# Mutating a minibinder against pyroglutamyl peptidase I

The target is pyroglutamyl peptidase I, a C15 peptidase from Cyanophyceae: MTKKILFTSFETWLPHQSSNASDDLLVIWQKEKKIVTDRDITFLRQLPVDIVRASERAITAIKNLSPDLIICCGMAESRYQLTLESNATNSNSQLETLIDLPSLISQLSHTAISHNAGKFVCEGLYYQVLQHLKQNHLKTPCLFVHVPVINTTHSSQILSDFQLIVDKVPVQEWGAELVPH

The starting design is a 64-residue minibinder: MEIKISDYFDQPQRALEDYRRHLERNGASPLRVELPDGTEVEYPNPARAQKFLAELARRMRRPR

Computed backbone of the complex, before any changes:
């Protein structure tokens, strides 16, 4: 049975930004002719940098597609590698990914775990998607990937790790014992 | 006046309120904003600064 994967990225929002690295990653990755997948891939690209609007579009896509894996991507200009977000906060509430990030990271070369999604639109979207999944009793794996500005010095490392993330994230149910506190 | 936008994540409207209070006390004052990526932008004009802070508050509003 073909697994369905939903990817998301953000648009630019500031005058100095010529592109958004999260969207640049998806564009470059899609163009890789060596990427062979038996997966049904849907891209929801260039989400507005606005929590309500981005969340509405992402959740509508999730309802319509019923994906087996959700990978949300956002830009982190201050970081130098891919980072996988362990959680999202909303005031005093916190929701965690069900994905075993330490296990995943052990298979990657240039990717780290982050415990702070940045307290802006990316964290807001991540929280809203995780909350939607929880409230609807969906065990769909969901990951937020923060993407640095991509340049020629590390683009192949970023793409290689991104491909491994897509290949290695299991679509299996996660229990509470598998998610650190 | 300087603000770090991530400090207002839980109370997005408060950045505009804090700046307006600062203007009442100090008169015209440039606003410098640290964005989530660490970049700083400066708004020397208070009207443009308030418009920007209102826009940020809208973008950071969460559904209930």
């Amino acid at each position: 049975m073909t697994k369905k994967i939903l990817f998301t990225s953000f648009e630019t929002w500031l005058p100095h930004q010529s592109s958004n690295a999260s969207d640049d990653l998806l564009v470059i990755w899609q163009k890789e002719k060596k990427i062979v997948t038996d997966r049904d891939i849907t891209f929801l690209r260039q989400l507005p940098v606005d929590i309500v609007r981005a969340s509405e579009r992402a959740i509508t896509a999730i309802k319509n597609l019923s994906p087996d894996l959700i990978i949300c991507c956002g830009m982190a200009e201050s970081r130098y590698q891919l980072t996988l977000e362990s959680n999202a906060t909303n005031s005093n509430s916190q929701l965690e990914t069900l994905i075993d990030l330490p296990s995943l990271i052990s298979q990657l070369s240039h990717t780290a775990i982050s415990h702070n999604a940045g307290k802006f639109v990316c964290e807001g979207l991540y929280y809203q998607v995780l909350q939607h999944l929880k409230q609807n009793h969906l065990k769909t794996p969901c990951l937020f990937v923060h993407v640095p500005v991509i340049n020629t010095t590390h683009s192949s490392q970023i793409l290689s790790d991104f491909q491994l993330i897509v290949d290695k994230v299991p679509v299996q149910e996660w229990g509470a014992e598998l998610v650190p506190h | 006046m300087e603000i770090k936008i991530s400090d207002y994540f839980d109370q997005p409207q408060r950045a505009l309120e804090d700046y307006r209070r600062h203007l009442e006390r100090n008169g015209a004052s440039p606003l410098r904003v640290e964005l989530p990526d660490g970049t700083e932008v400066e708004y020397p004009n208070p009207a443009r600064a308030q418009k920007f802070l209102a826009e940020l508050a809208r973008r950071m509003r969460r559904p209930r």

The site is made largely of loops. It offers the target's hydrophobic Trp13, Leu14, Val49 and Phe120, its charged Asp50, Glu77 and Lys119, and its polar Asn90 and Ser91, with Ile51, Val52, Arg53, Glu123 and Gln128 on helices. All structures and binding effects here are computed estimates, and none has been measured.

## Trial 1: R62L and P63T

R62L and P63T on the binder send predicted binding far below that of the starting design, our first running best. In the binder's tail, Arg62 lies against the target's Ile51 and hydrogen-bonds to Asn90, while Pro63 rests on Val52 and Gln128. The variant cannot be placed reliably on the target. Leucine has no side-chain hydrogen-bond donor and threonine lacks proline's rigidity, so either could loosen the tail.

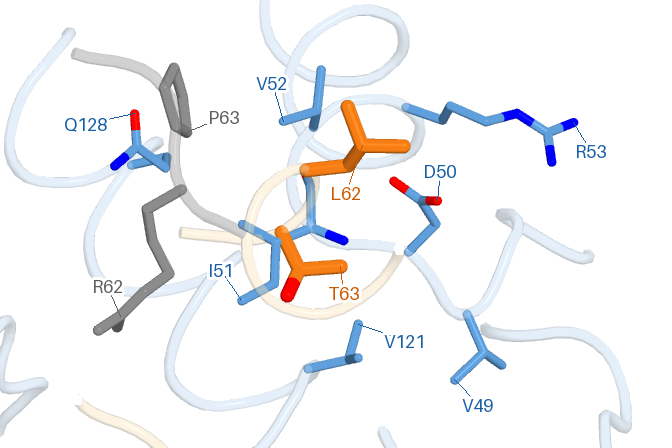
R62L and P63T near target Ile51, Val52 and Gln128, overlaid on the earlier pose, with old side chains gray, new ones orange and target residues blue. Dashes in these pictures mark polar contacts in a single prediction; the text follows the consensus of the predictions, so the two can differ.

## Trial 2: F9E and D10S

Relative to the running best, F9E with D10S is predicted to bind far worse. The binder's loop residue Phe9 nestles against the target's Lys119, Phe120 and Glu123; glutamate keeps only Lys119. Asp10 hydrogen-bonds to the target's Ser91 backbone, whereas serine holds no steady contact. New contacts from binder Pro36 and Asp37 apparently cannot compensate, and Leu35 also loses target Leu14.

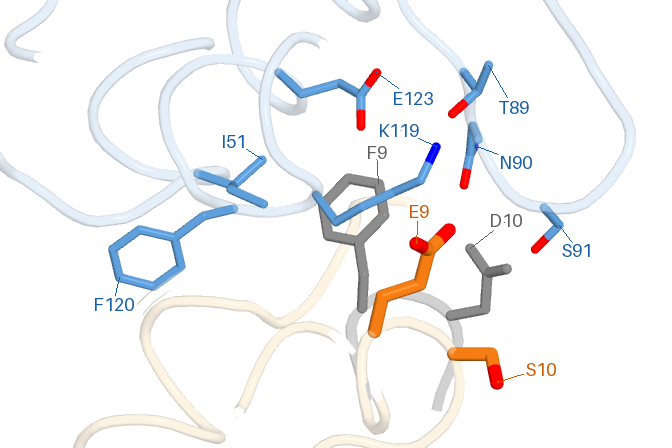
F9E and D10S with target Ser91, Lys119, Phe120 and Glu123.

## Trial 3: E2K and S6E

Predicted affinity after E2K and S6E is about unchanged, so neither is kept. Binder position 2, on the first strand, has no lasting target contact with either residue. At loop position 6, glutamate only grazes the target's Gly118 and Lys119, as serine does. An opposite charge near a lysine does not guarantee a salt bridge.

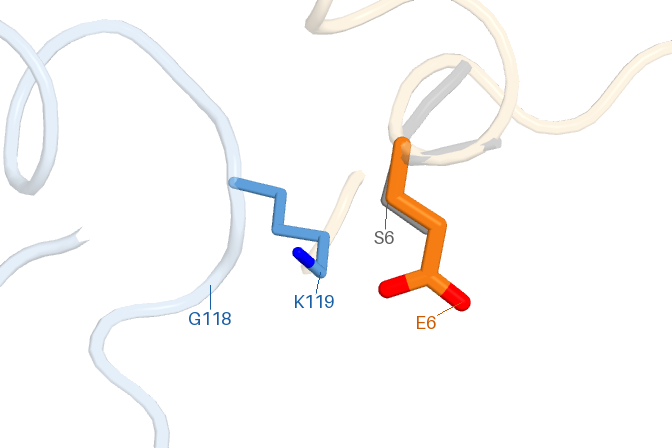
S6E beside target Gly118 and Lys119.

## Trial 4: D37N and R59E

If you make D37N and R59E, modelled binding drops steeply. Arg59, on the binder's second helix, lies along the target's Trp13, Val49 and Asp50 and hydrogen-bonds to the backbones of Val49 and Ile51. Glutamate would bring negative charge toward Asp50, and the variant has no dependable pose. Neutralizing the binder's loop residue Asp37 should ease repulsion from target Glu77, but any benefit is hidden.

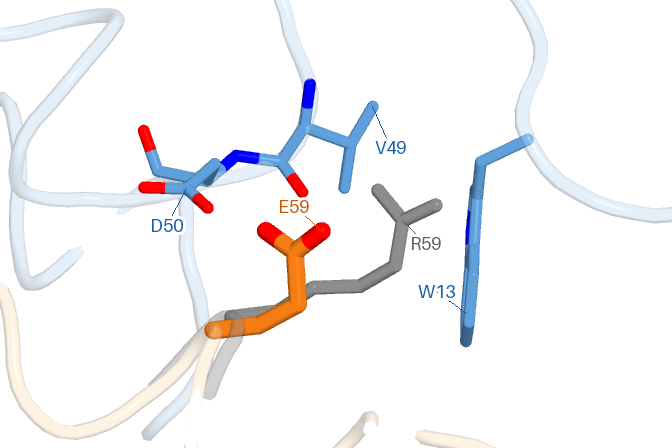
R59E, overlaid on the earlier pose, with target Trp13, Val49 and Asp50.

## Trial 5: F9S and R59K

Applied to the running best, F9S and R59K strongly disfavor predicted binding. Lys59 retains the contacts that arginine makes. Ser9, however, loses the target's Phe120 and Glu123, and binder Leu35 again loses Leu14. The resemblance to trial 2 points toward the missing aromatic ring, although lysine is not tested alone.

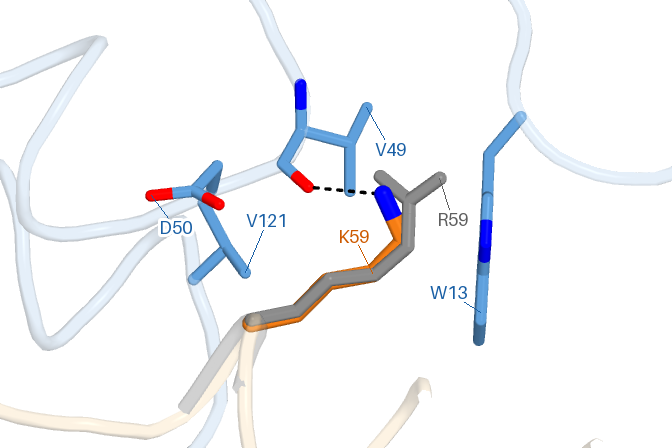
R59K among target Trp13, Val49, Asp50 and Val121.

## Trial 6: F52S and R58K

F52S and R58K put predicted binding far below the running best. Both sit on the binder's second helix, where Phe52 only brushes the target's Trp13 and Leu14, and Arg58 forms a salt bridge with Asp50 near the like-charged Arg53. No trustworthy pose emerges. Lysine preserves the charge but changes its geometry, while losing phenylalanine might undermine the binder's own core.

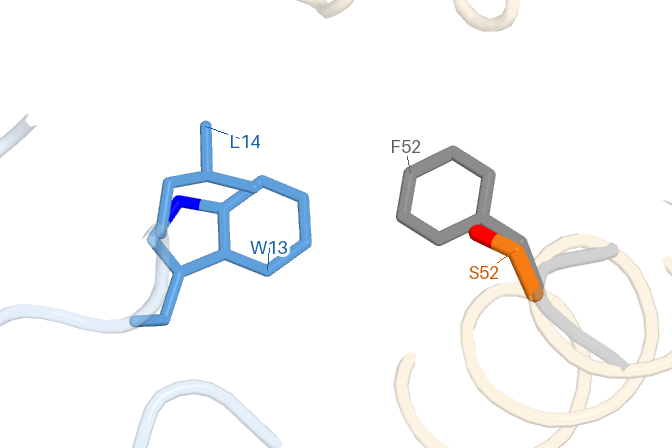
F52S, overlaid on the earlier pose, beside target Trp13 and Leu14.

## Trial 7: K4D and Y43I

Relative to the running best, K4D with Y43I is expected to bind better, and this variant becomes the running best. The positions lie on the binder's first and third strands, and neither engages the target steadily before or after. Contacts do not explain the gain. Isoleucine generally suits strands, so an effect on the fold is possible.

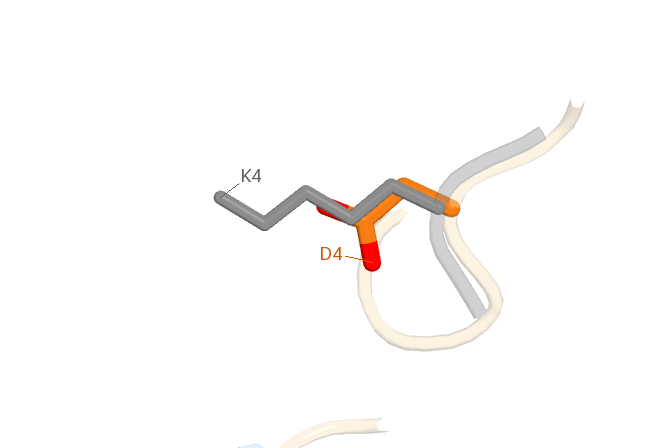
K4D, with no target residue close enough to draw.

## Trial 8: P36I and R62M

Computed affinity after P36I and R62M is reduced, and both are dropped. In the binder's loop, Ile36 keeps proline's contact with target Phe120 and adds Gly118. Met62 spreads over the target's Ile51, Asn90, Gly124, Tyr127 and Gln128, but gives up arginine's hydrogen bond to Asn90. The broader packing may not repay the loss of that bond or of proline's stiffness.

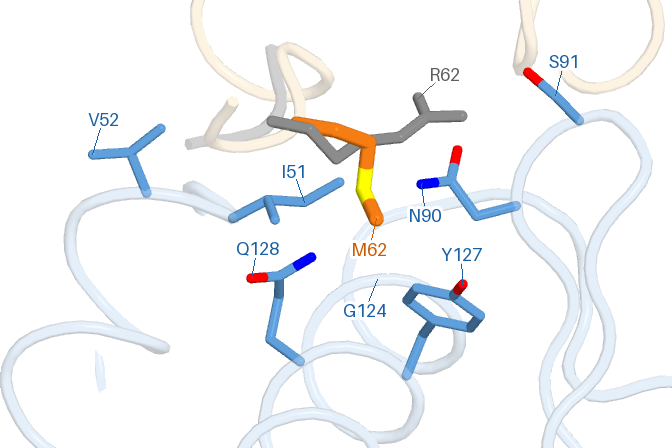
R62M with target Ile51, Asn90, Gly124, Tyr127 and Gln128.

## Trial 9: F9A and M60F

If you make F9A and M60F, predicted binding falls sharply. Phe9 and the helical Met60 of the binder both touch the target's Phe120. Alanine removes one ring, while phenylalanine puts another where a flexible chain fits, and the pose becomes uncertain. A cavity, crowding or both could be responsible.

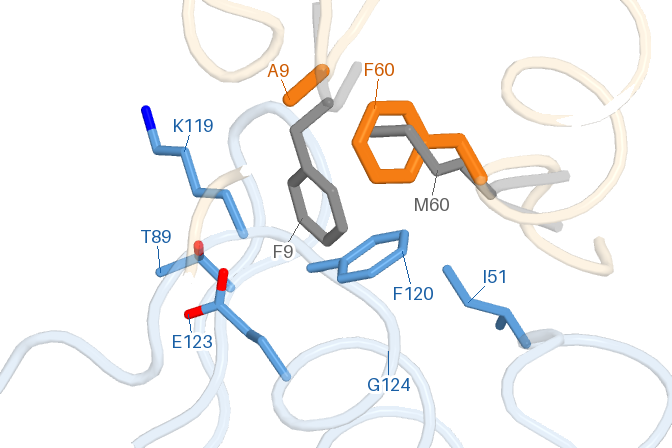
F9A and M60F around target Ile51, Lys119, Phe120 and Glu123.

## Trial 10: E2K and S6R

Applied to the running best, E2K and S6R favor predicted binding, and both are carried forward. Lys2 still makes no steady contact, but Arg6 settles against the target's Lys119, which serine merely skims. Despite their like charges, long side chains can pack through their hydrocarbon segments. E2K brought no gain alongside S6E in trial 3, suggesting that arginine matters here, though the background has since changed.

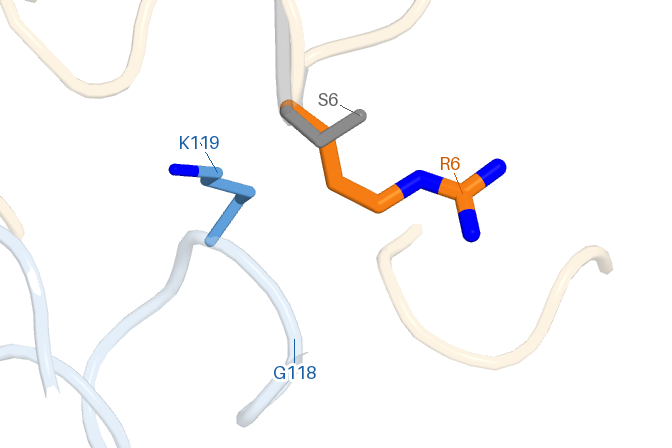
S6R beside target Gly118 and Lys119.

## Trial 11: E40V and R48E

E40V and R48E on the binder raise predicted binding, giving a new running best. Position 40 on the third strand and position 48 on the second helix lack steady target contacts both before and after. Binder Phe9 does gain a contact with target Gly124, so a subtle reseating may contribute, but neither mutation can be credited alone.

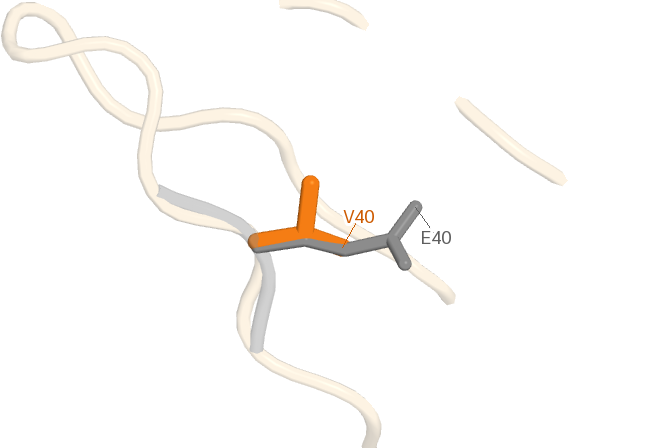
E40V, with no target residue near enough to show.

## Trial 12: P36G and L56H

Relative to the running best, P36G with L56H is modelled to bind worse and is not kept. Gly36 gives up the target's Phe120 and hardly reaches Gly118. On the second helix, Leu56 spans the target's Trp13 and Phe120, whereas the more polar histidine holds only Phe120. Binder Asp37, Phe52 and Met60 gain contacts, while Phe9 loses Gly124. Poorer hydrophobic coverage of the two aromatic rings is a plausible cause.

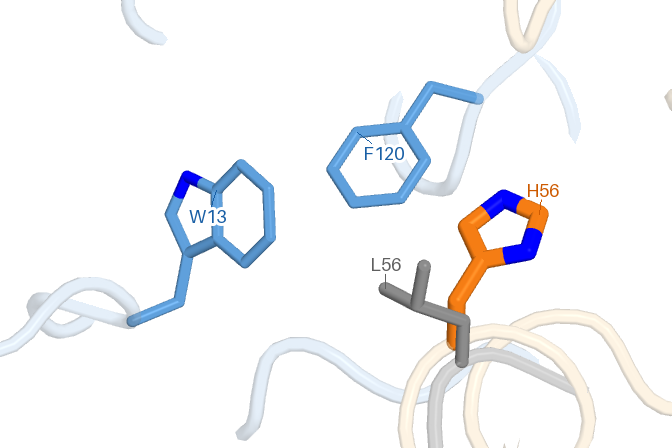
L56H with target Trp13 and Phe120.

## Trial 13: L35Y and R59Y

Expected affinity after L35Y and R59Y is greatly reduced. Leu35, on the binder's second strand, and Arg59 both lean on the target's Trp13. The tyrosine variant finds no convincing placement. Its rings may crowd the tryptophan, and Tyr59 is unlikely to reproduce arginine's hydrogen bond to the target's Val49 backbone.

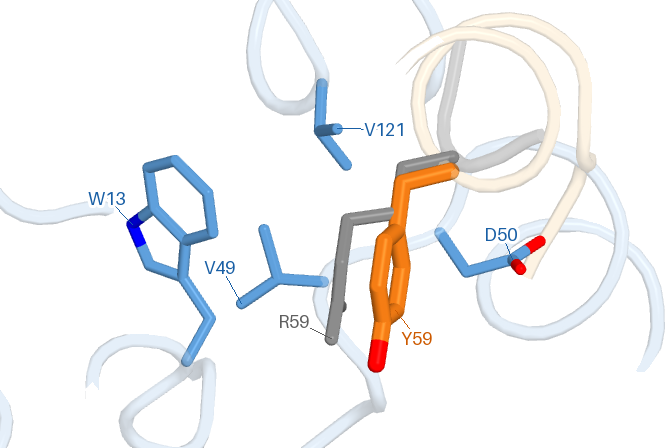
R59Y, overlaid on the earlier pose, with target Trp13, Val49 and Asp50.

## Trial 14: R6L and M60W

If you make R6L and M60W, computed binding goes far down. Leucine shortens the side chain that reaches the target's Lys119, and tryptophan greatly enlarges the one against Phe120. The binding mode is unresolved. As in trial 9, an aromatic residue may be too bulky at position 60, but both trials include another mutation.

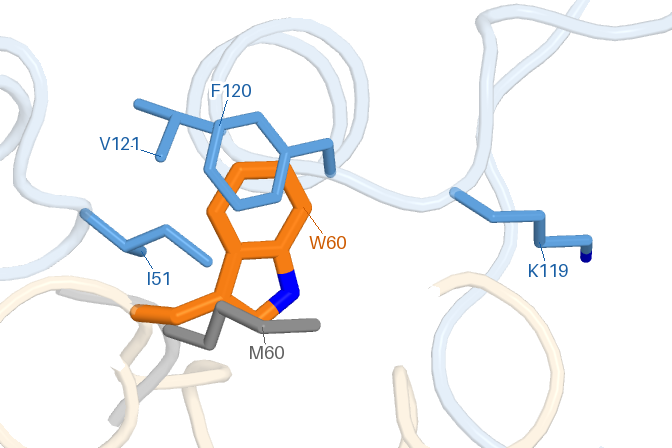
M60W, overlaid on the earlier pose, among target Ile51, Lys119, Phe120 and Val121.

## Trial 15: R6S and P63Y

Applied to the running best, R6S and P63Y heavily disfavor predicted binding. They replace the binder residues touching the target's Lys119 and its Val52 and Gln128, respectively, and leave the pose in doubt. Earlier designs dock with Ser6, so suspicion falls more on exchanging the compact, rigid proline for tyrosine.

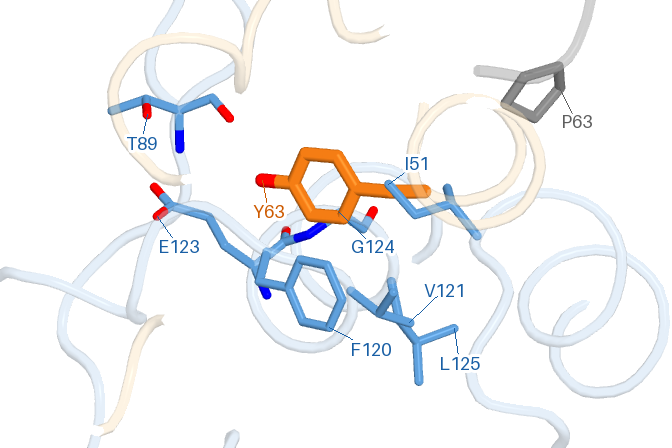
P63Y, overlaid on the earlier pose, near target Ile51, Phe120, Glu123 and Gly124.

## The resulting design

The overall best is the trial 11 design, which carries E2K, K4D, S6R, E40V, Y43I and R48E: MKIDIRDYFDQPQRALEDYRRHLERNGASPLRVELPDGTVVEIPNPAEAQKFLAELARRMRRPR

It is predicted to bind far better than the start, with a confidently modelled interface. Among its mutated residues, only Arg6 steadily touches the target.

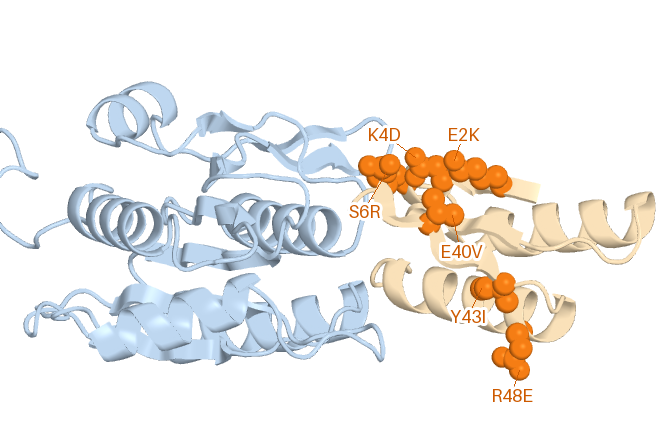
The final complex, with the target pale blue, the binder pale orange and side chains that differ from the start as orange spheres.

## What this target wants

Because the mutations come in pairs, these preferences are inferences. The predictions favor hydrophobic cover for the target's Trp13 and Phe120: an aromatic ring at binder position 9, leucines at 35 and 56, proline at 36 and a flexible methionine at 60, with Phe52 retained nearby.

Around that patch, they favor binder Asp10 bonding to the target's Ser91 backbone, Arg58 pairing with Asp50, Arg59 bonding to the Val49 and Ile51 backbones, and Arg62 reaching Asn90. A long arginine at 6 appears to suit the target's Lys119, and proline at 63 its Val52 and Gln128.

The predictions argue against small or charged replacements for Phe9, a polar residue at 56, negative charge at 59, and aromatic bulk at 35, 59, 60 or 63. They favor preserving the central contacts while exploring the binder's edges and positions away from the interface.